Engineer: The target is the cobalamin biosynthesis protein CobQ from Thermotogota.

Target sequence: MKKNHAFIGPFGSGKTEIALNFAIKEVKKGKKVALADLDFVSPYFRSRDEEELLNEYGIVPVFPRSNLKYADTPIVLPAVFGYLQNPEYTTVLDIGGEEDGVAVVGYMKDHVMNTYFYFVVNTRRPFTQTPEEIVDYVARLSKRGRIKVDFLVNNTNLQEETTPEIIEEGEKILEKVSEILKIPVAFTAVPEFLGEFEGKFPVFILKRYLKIAFW

Starting minibinder: MKISKEVVEKIEEAARNVDFKWPEDADDLYEEIVEDLGLSPKEALLGFKTARERVEAKEKKSKSDRRVIQILMHLVREAEWAVELERERQ

Predicted starting complex, target first:
Amino acid sequence: MKKNHAFIGPFGSGKTEIALNFAIKEVKKGKKVALADLDFVSPYFRSRDEEELLNEYGIVPVFPRSNLKYADTPIVLPAVFGYLQNPEYTTVLDIGGEEDGVAVVGYMKDHVMNTYFYFVVNTRRPFTQTPEEIVDYVARLSKRGRIKVDFLVNNTNLQEETTPEIIEEGEKILEKVSEILKIPVAFTAVPEFLGEFEGKFPVFILKRYLKIAFW
Amino acid sequence: MKISKEVVEKIEEAARNVDFKWPEDADDLYEEIVEDLGLSPKEALLGFKTARERVEAKEKKSKSDRRVIQILMHLVREAEWAVELERERQ
Repeated sequence: MKKNHAFIGPFGSGKTEIALNFAIKEVKKGKKVALADLDFVSPYFRSRDEEELLNEYGIVPVFPRSNLKYADTPIVLPAVFGYLQNPEYTTVLDIGGEEDGVAVVGYMKDHVMNTYFYFVVNTRRPFTQTPEEIVDYVARLSKRGRIKVDFLVNNTNLQEETTPEIIEEGEKILEKVSEILKIPVAFTAVPEFLGEFEGKFPVFILKRYLKIAFW
Repeated sequence: MKISKEVVEKIEEAARNVDFKWPEDADDLYEEIVEDLGLSPKEALLGFKTARERVEAKEKKSKSDRRVIQILMHLVREAEWAVELERERQ
């Protein structure tokens, strides 16, 4: 059974918040969890607050460390490979930088064989507003990373202004994408403040842990 | 290779009756079905694809039918992986 989970998707899709929520839920199931950030362009924007949050939940942070500011080249940590292969750990990967981050995954293909890949979509964001746009995006990232997407994730939202109707509109679009690609929708993310939601797909209650613009 | 209509119907029934909350929580469903029905990886792949196609072909699909299609998409992917692993061992 695949034990590792990787989240990919366009900028602003909310994949980072989804990945963190997923990791915390895995800890609550009693798993030992490592969270790896493979967005080598972004590592310099991670705050001290994020490290404290991971420590609070006992999640092992696996982040590229660089004493050099603004490194241009993706750096693949040997520690990431160690956790991916360690049977005691569930490793959650946050694949940042879109094509650059996914390209790194292609280079490490042999190390991610035991990994589910999730494509995270917010249909209220540019370039992912129609089934055809999303299908094209999946194809481009899959080709670039030489990976096969296992699941779609519906993270359609307008942040604090999200309504059930907004989420349902996203579910209709993702259902069409799922039918075209023959890729199941793993879950629909629902902000905790909405309370109960029932839709086409399993519900994933999203708690906002990060102080970021898009979730 | 062929797979009996009875096995396809049992696959569909199992997928329809699962308490589906999360794809990872449903991973055991693959193993449960193939063990219950005595299916090889290749038989499972054909059976899951056939069951999915039968439900997809319905003119009117219920909410339950749409859910079953999603579950069978997952099971096909699990069976594809199992077939690949079996080929590598041979």

Analyst: All structures and effects of sequence changes here are computed predictions, not measurements.

Engineer: The first round is E56A, in the binder's third helix. Is this variant going to bind the target worse?

Analyst: Yes, far worse by prediction. Glu56 forms a salt bridge with the target's Lys182, and the alanine variant cannot be placed reliably. Losing that charge pair is the likely cause, so the starting design remains the parent sequence.

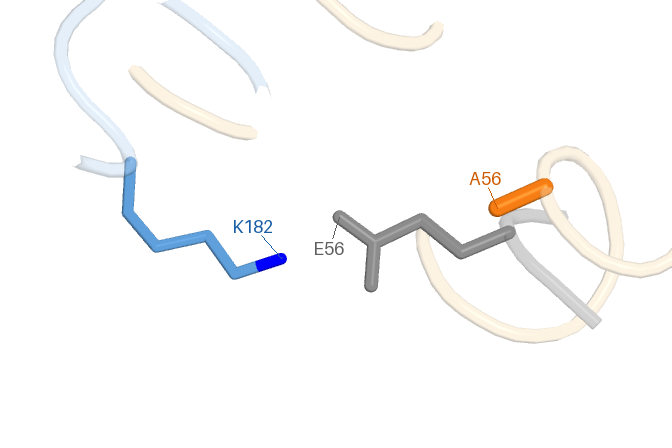
E56A beside target Lys182, with the old side chain gray, the new one orange and target residues blue. Each close-up shows one of several predicted models, with close polar atoms joined by dashes; some don't hold up in repeat predictions, and the text doesn't count them.

Engineer: How does Q70K, in the fourth helix, compare with the parent sequence in affinity?

Analyst: It is predicted to fall far short. Gln70 hydrogen-bonds to the target's Ser178 and Val185 backbone and rests against its Phe201. Lysine gives no dependable binding mode, perhaps because it cannot both donate and accept hydrogen bonds as an amide does.

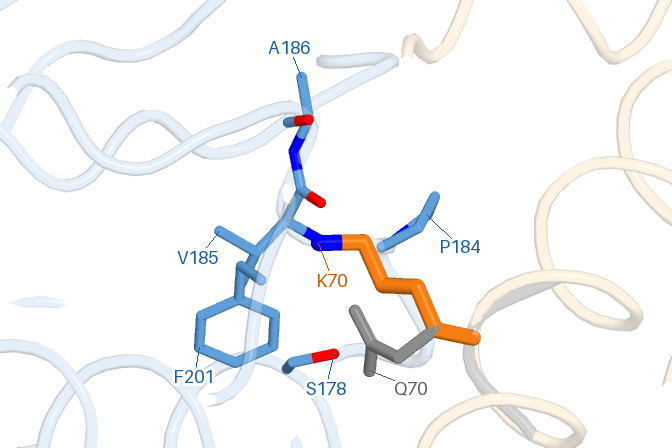
Q70K near target Ser178, Val185 and Phe201.

Engineer: How does R77M, on the same helix, stack up on binding?

Analyst: Far behind, as modelled. Although near the target's like-charged Lys148, Arg77 pairs with its Asp150 and hydrogen-bonds to its Val149 backbone. Methionine can do neither, which may explain why this variant's placement is uncertain.

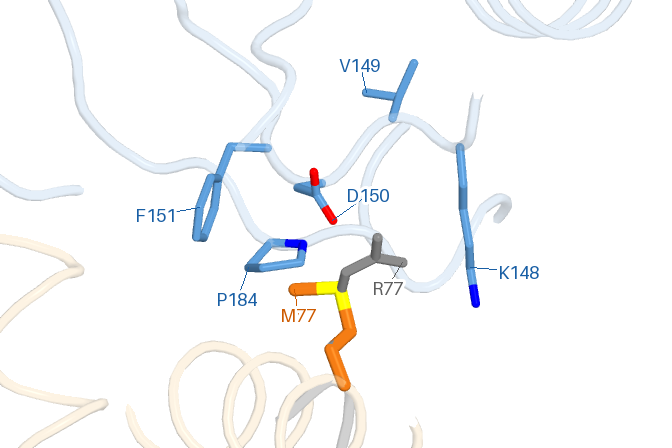
R77M near target Lys148, Val149 and Asp150.

Engineer: Is M73T, one helical turn earlier, going to bind worse?

Analyst: Yes, it is predicted to be worse. Met73 lies against the target's Lys182 and Pro184. Short, branched threonine probably cannot cover that surface, though there is no trustworthy bound structure to confirm it.

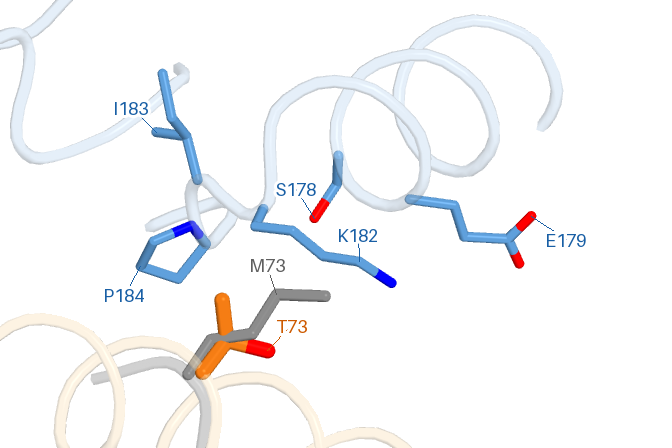
M73T near target Lys182 and Pro184.

Engineer: How does E24D, in the second helix, compare in affinity?

Analyst: It outperforms the parent sequence in the prediction and is carried forward. Glu24 has no steady partner, whereas Asp24 forms a salt bridge with the target's Lys29, despite approaching its Glu26. Elsewhere, binder Asp27 loses a hydrogen bond to target Tyr116, and binder Arg77 stops packing against target Lys148. Either the new bridge or the shorter side chain could be helping.

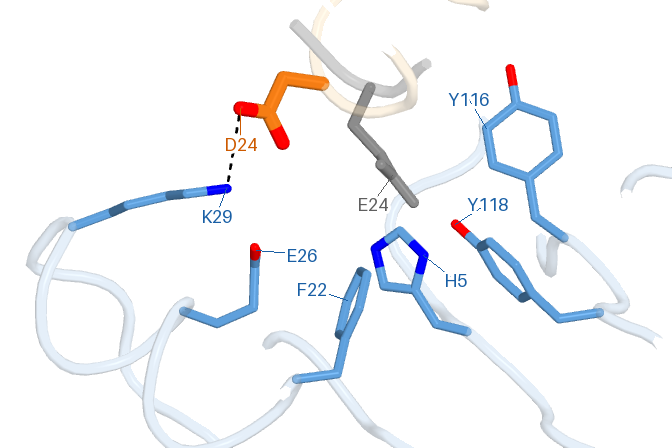
E24D near target Glu26 and Lys29.

Engineer: How does Q70F stack up against this new parent sequence?

Analyst: Far behind in predicted binding, with no reliable placement. Gln70 touches the target's Pro184 and Phe201, which might seem to invite a ring, but phenylalanine cannot supply the hydrogen bonds to target Ser178 and Val185.

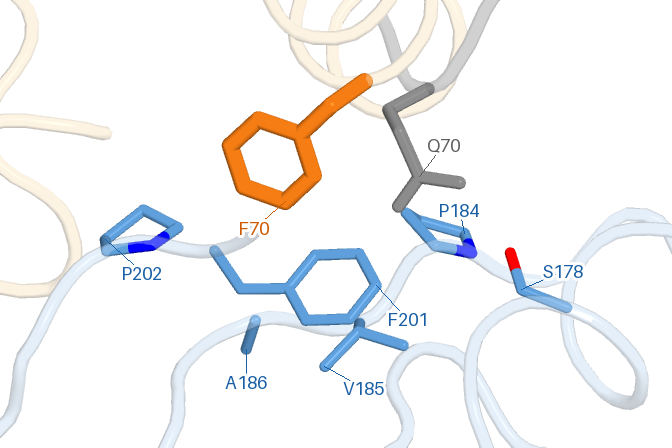
Q70F near target Ser178, Pro184, Val185 and Phe201.

Engineer: Is E88R, near the end of the fourth helix, going to bind worse?

Analyst: No, it is predicted to bind far better, and it joins E24D in the parent sequence. Glu88 makes no lasting contact, while Arg88 grazes the target's Met113. The binder also shifts: its Trp22 leaves target Pro202 to pack against target Met1 and Tyr116 and hydrogen-bond to Tyr118. Binder Lys63 loses its salt bridge with target Glu198, and binder Gln70 leaves target Pro184. The light touch on Met113 hardly explains so large a gain; the charge reversal or the shift may contribute.

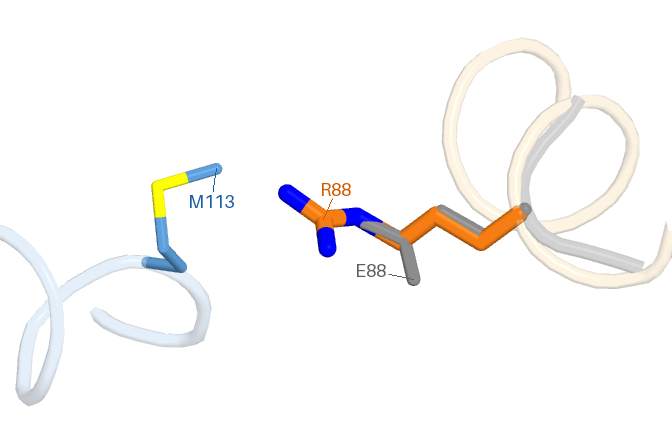
E88R beside target Met113, with the old binder laid onto the new pose.

Engineer: On that background, how does Q70K compare in affinity?

Analyst: Again it falls far short in the prediction, and its position on the target is unresolved. Gln70 retains both hydrogen bonds after the shift, so lysine presumably faces the same mismatch.

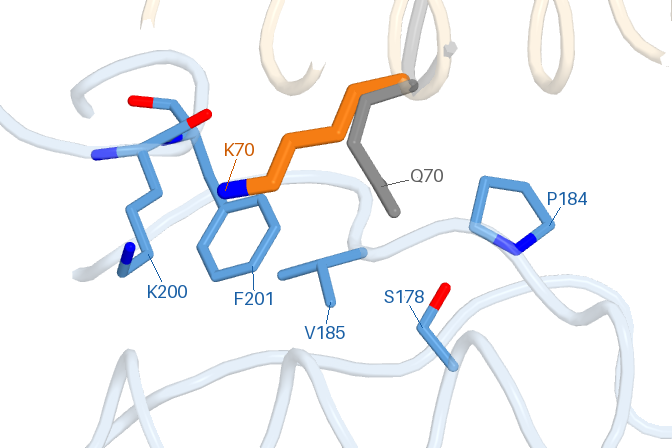
Q70K near target Ser178, Val185, Lys200 and Phe201.

Engineer: How does D27A, in the second helix, stack up?

Analyst: Ahead on computed binding, so it is kept. Asp27 packs against the target's Met1 and hydrogen-bonds to its backbone; alanine retains only the packing. Binder Trp22 trades target Met1, Tyr116 and Tyr118 for Pro202 and Phe204, and binder Pro23 meets target Ala186. The benefit may come from this repacking, or from no longer stripping water from a carboxylate.

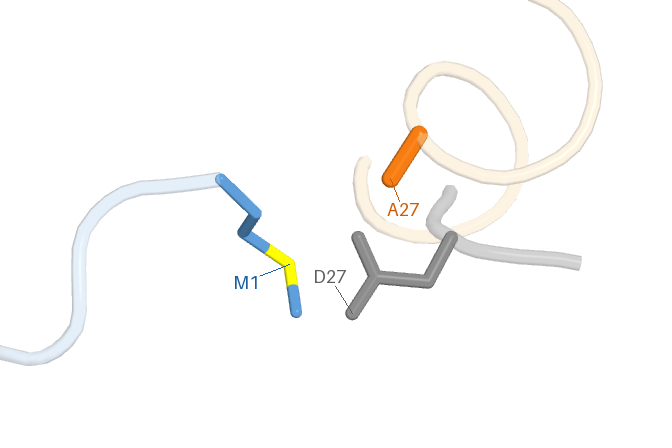
D27A beside target Met1.

Engineer: Is Q70Y going to bind worse than the parent sequence, which now carries E24D, D27A and E88R?

Analyst: Yes, far worse is the prediction, with no convincing complex. Tyrosine can hydrogen-bond, but its hydroxyl sits beyond a rigid ring, probably out of position for glutamine's partners on the target, Ser178 and Val185.

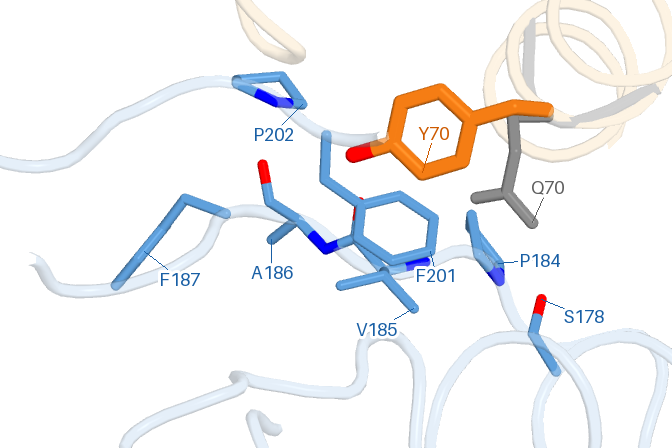
Q70Y near target Ser178, Val185 and Phe201.

Engineer: How does R66N, in the fourth helix, compare in affinity?

Analyst: It is expected to fall short. Arg66 now forms a salt bridge with the target's Glu179, whereas asparagine only brushes its Glu175. This acidic stretch of target helix appears to prefer a long, positive side chain.

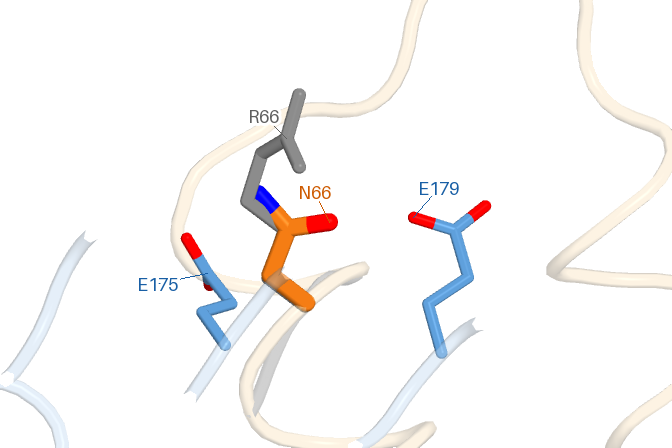
R66N near target Glu175 and Glu179.

Engineer: How does H74F, midway along that binder helix, stack up?

Analyst: Far behind in modelled binding. Phenylalanine keeps histidine's packing against the target's Phe151 and Pro184 and adds its Ala186. However, binder Arg77 stops packing against target Asp150 and Phe151, and binder Trp22 loses target Pro202. The larger ring may gain its local contact by disturbing other parts of the interface.

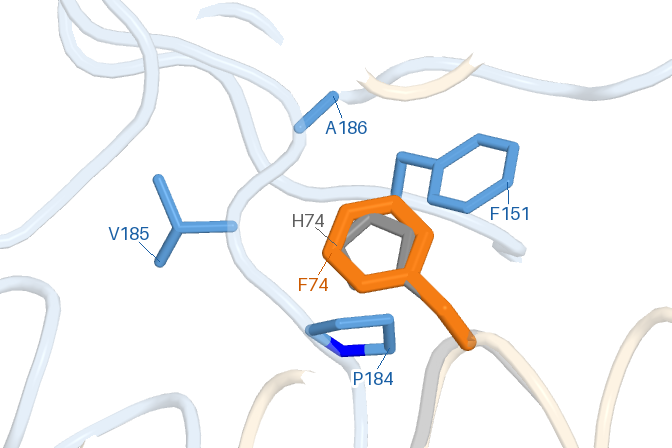
H74F near target Phe151, Pro184 and Ala186.

Engineer: Is R88K going to bind worse?

Analyst: Yes, worse according to the prediction. In the current parent sequence, Arg88 lies against the target's Met113, which lysine scarcely reaches. Both are positive, so arginine's length and flat guanidinium group seem to matter beyond charge alone.

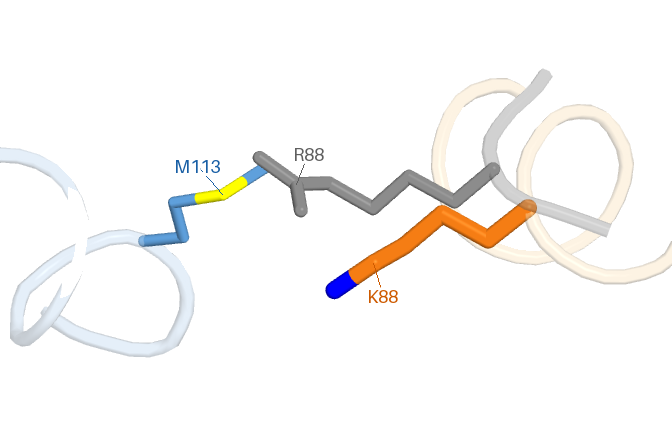
R88K beside target Met113.

Engineer: How does D24S compare in affinity?

Analyst: Its predicted affinity closely matches that of the parent sequence, which keeps Asp24. Serine has no steady contact, giving up the salt bridge with target Lys29 and the packing against target Met1, but also escaping the like charge of target Glu26. These effects may cancel, or the earlier gain may owe more to removing glutamate than to making the bridge.

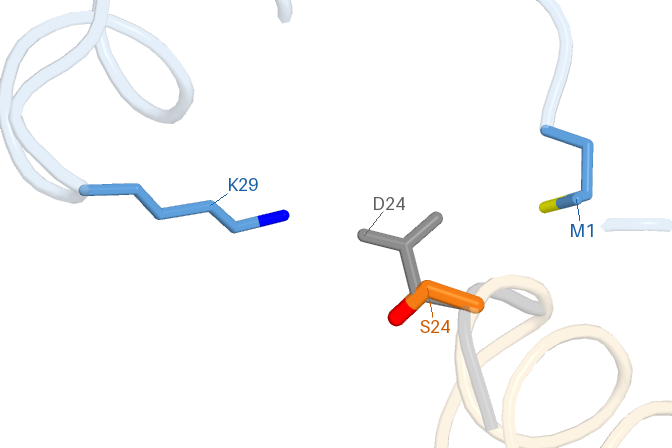
D24S near target Met1 and Lys29.

Engineer: How does the neighboring replacement, P23V, stack up?

Analyst: Roughly level in predicted binding, so Pro23 stays. Proline touches the target's Ala186 and Pro202, and valine keeps only Ala186. A compact nonpolar side chain may be enough here.

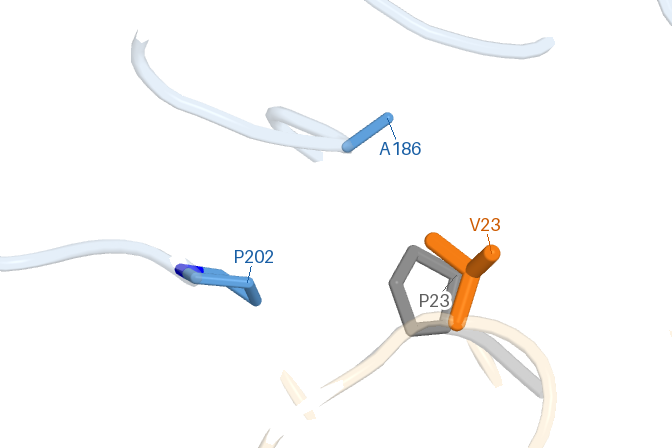
P23V near target Ala186 and Pro202.

Engineer: Is Q70L going to bind worse?

Analyst: Yes, far worse as computed, and no clear binding mode emerges. Leucine is close to glutamine in size, but its side chain cannot hydrogen-bond to the target's Ser178 or Val185. Together with the lysine, phenylalanine and tyrosine rounds, this suggests that the amide itself matters.

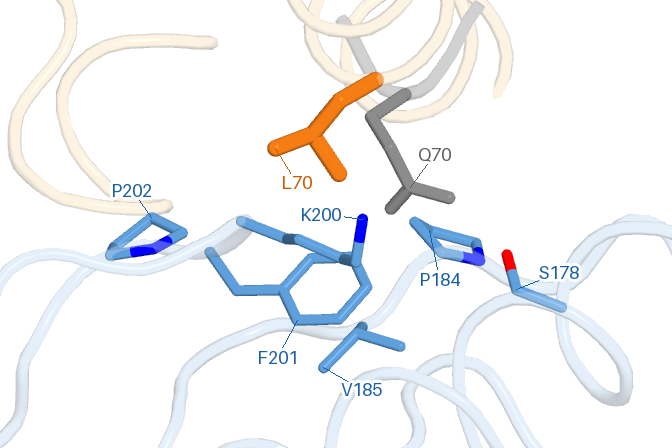
Q70L near target Ser178, Val185 and Phe201.

Engineer: How does H74E compare in affinity?

Analyst: It is predicted to fall far short, with no dependable placement. Histidine sits against the target's Phe151 and Pro184, a nonpolar surface that probably tolerates a carboxylate poorly. Since phenylalanine also fares badly, histidine's particular size and polarity seem to count.

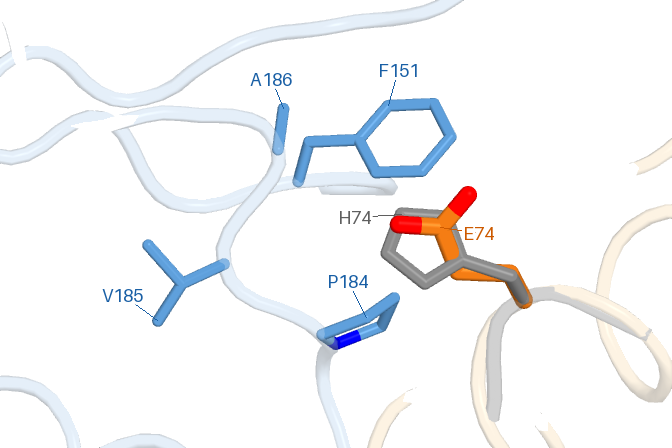
H74E near target Phe151 and Pro184.

Engineer: How does R77Y stack up?

Analyst: Far behind on predicted binding, and the bound arrangement is uncertain. Arg77 now hydrogen-bonds to the backbone of the target's Asp150 and Lys182 while lying against its Asp150, Phe151 and Pro184. Tyrosine, like methionine, offers packing surface but probably cannot replace a guanidinium group that donates hydrogen bonds in several directions.

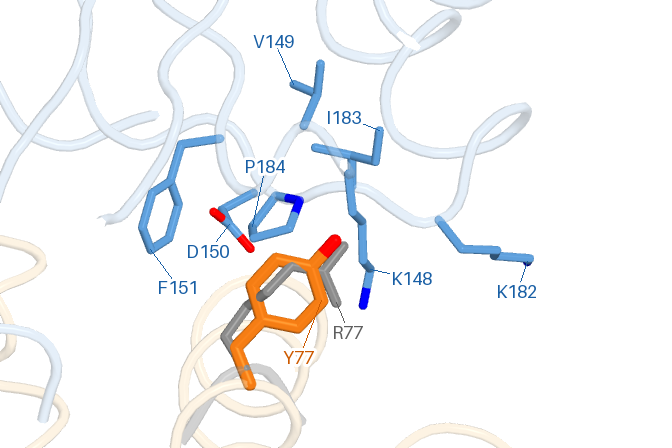
R77Y near target Asp150, Phe151, Lys182 and Pro184.

Engineer: Which design ranks best overall?

Analyst: The one carrying E24D, D27A and E88R. It is predicted to bind far better than the start, and its interface is modelled with confidence.

Final sequence: MKISKEVVEKIEEAARNVDFKWPDDAADLYEEIVEDLGLSPKEALLGFKTARERVEAKEKKSKSDRRVIQILMHLVREAEWAVELERRRQ

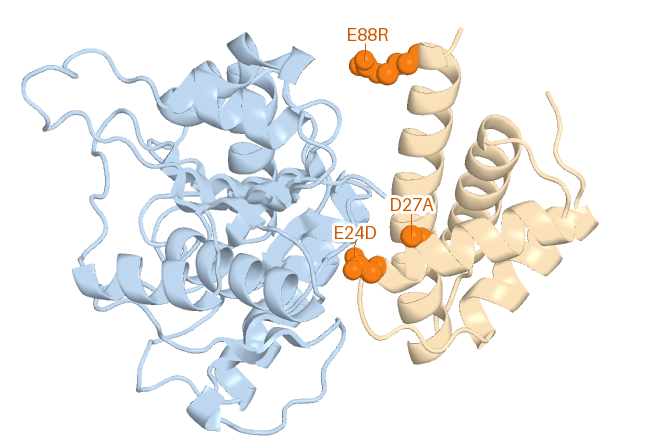
The final complex, with the target pale blue, the binder pale orange and the side chains changed by E24D, D27A and E88R as orange spheres.

Engineer: What does this target want from a binder?

Analyst: The predictions favor an interface carried by the binder's fourth helix. That means an amide at 70 for target Ser178 and the Val185 backbone, a long nonpolar methionine at 73 and a histidine at 74 around target Pro184, and arginine at 77 for backbone hydrogen bonds. They also favor arginine at 88 beside target Met113, and complementary charges: binder Glu56 for target Lys182, and binder Arg66 for target Glu179.

On the second helix, they prefer alanine to aspartate at 27 and tolerate valine at 23 or serine at 24. Binder Trp22, Glu78, Glu80 and Trp81 also contact the target, but no round tests them. The predictions argue against removing the charges at 56 and 66, shortening the side chains at 73 and 88, putting an acid at 74, or trading the polar groups at 70, 74 and 77 for hydrophobic bulk.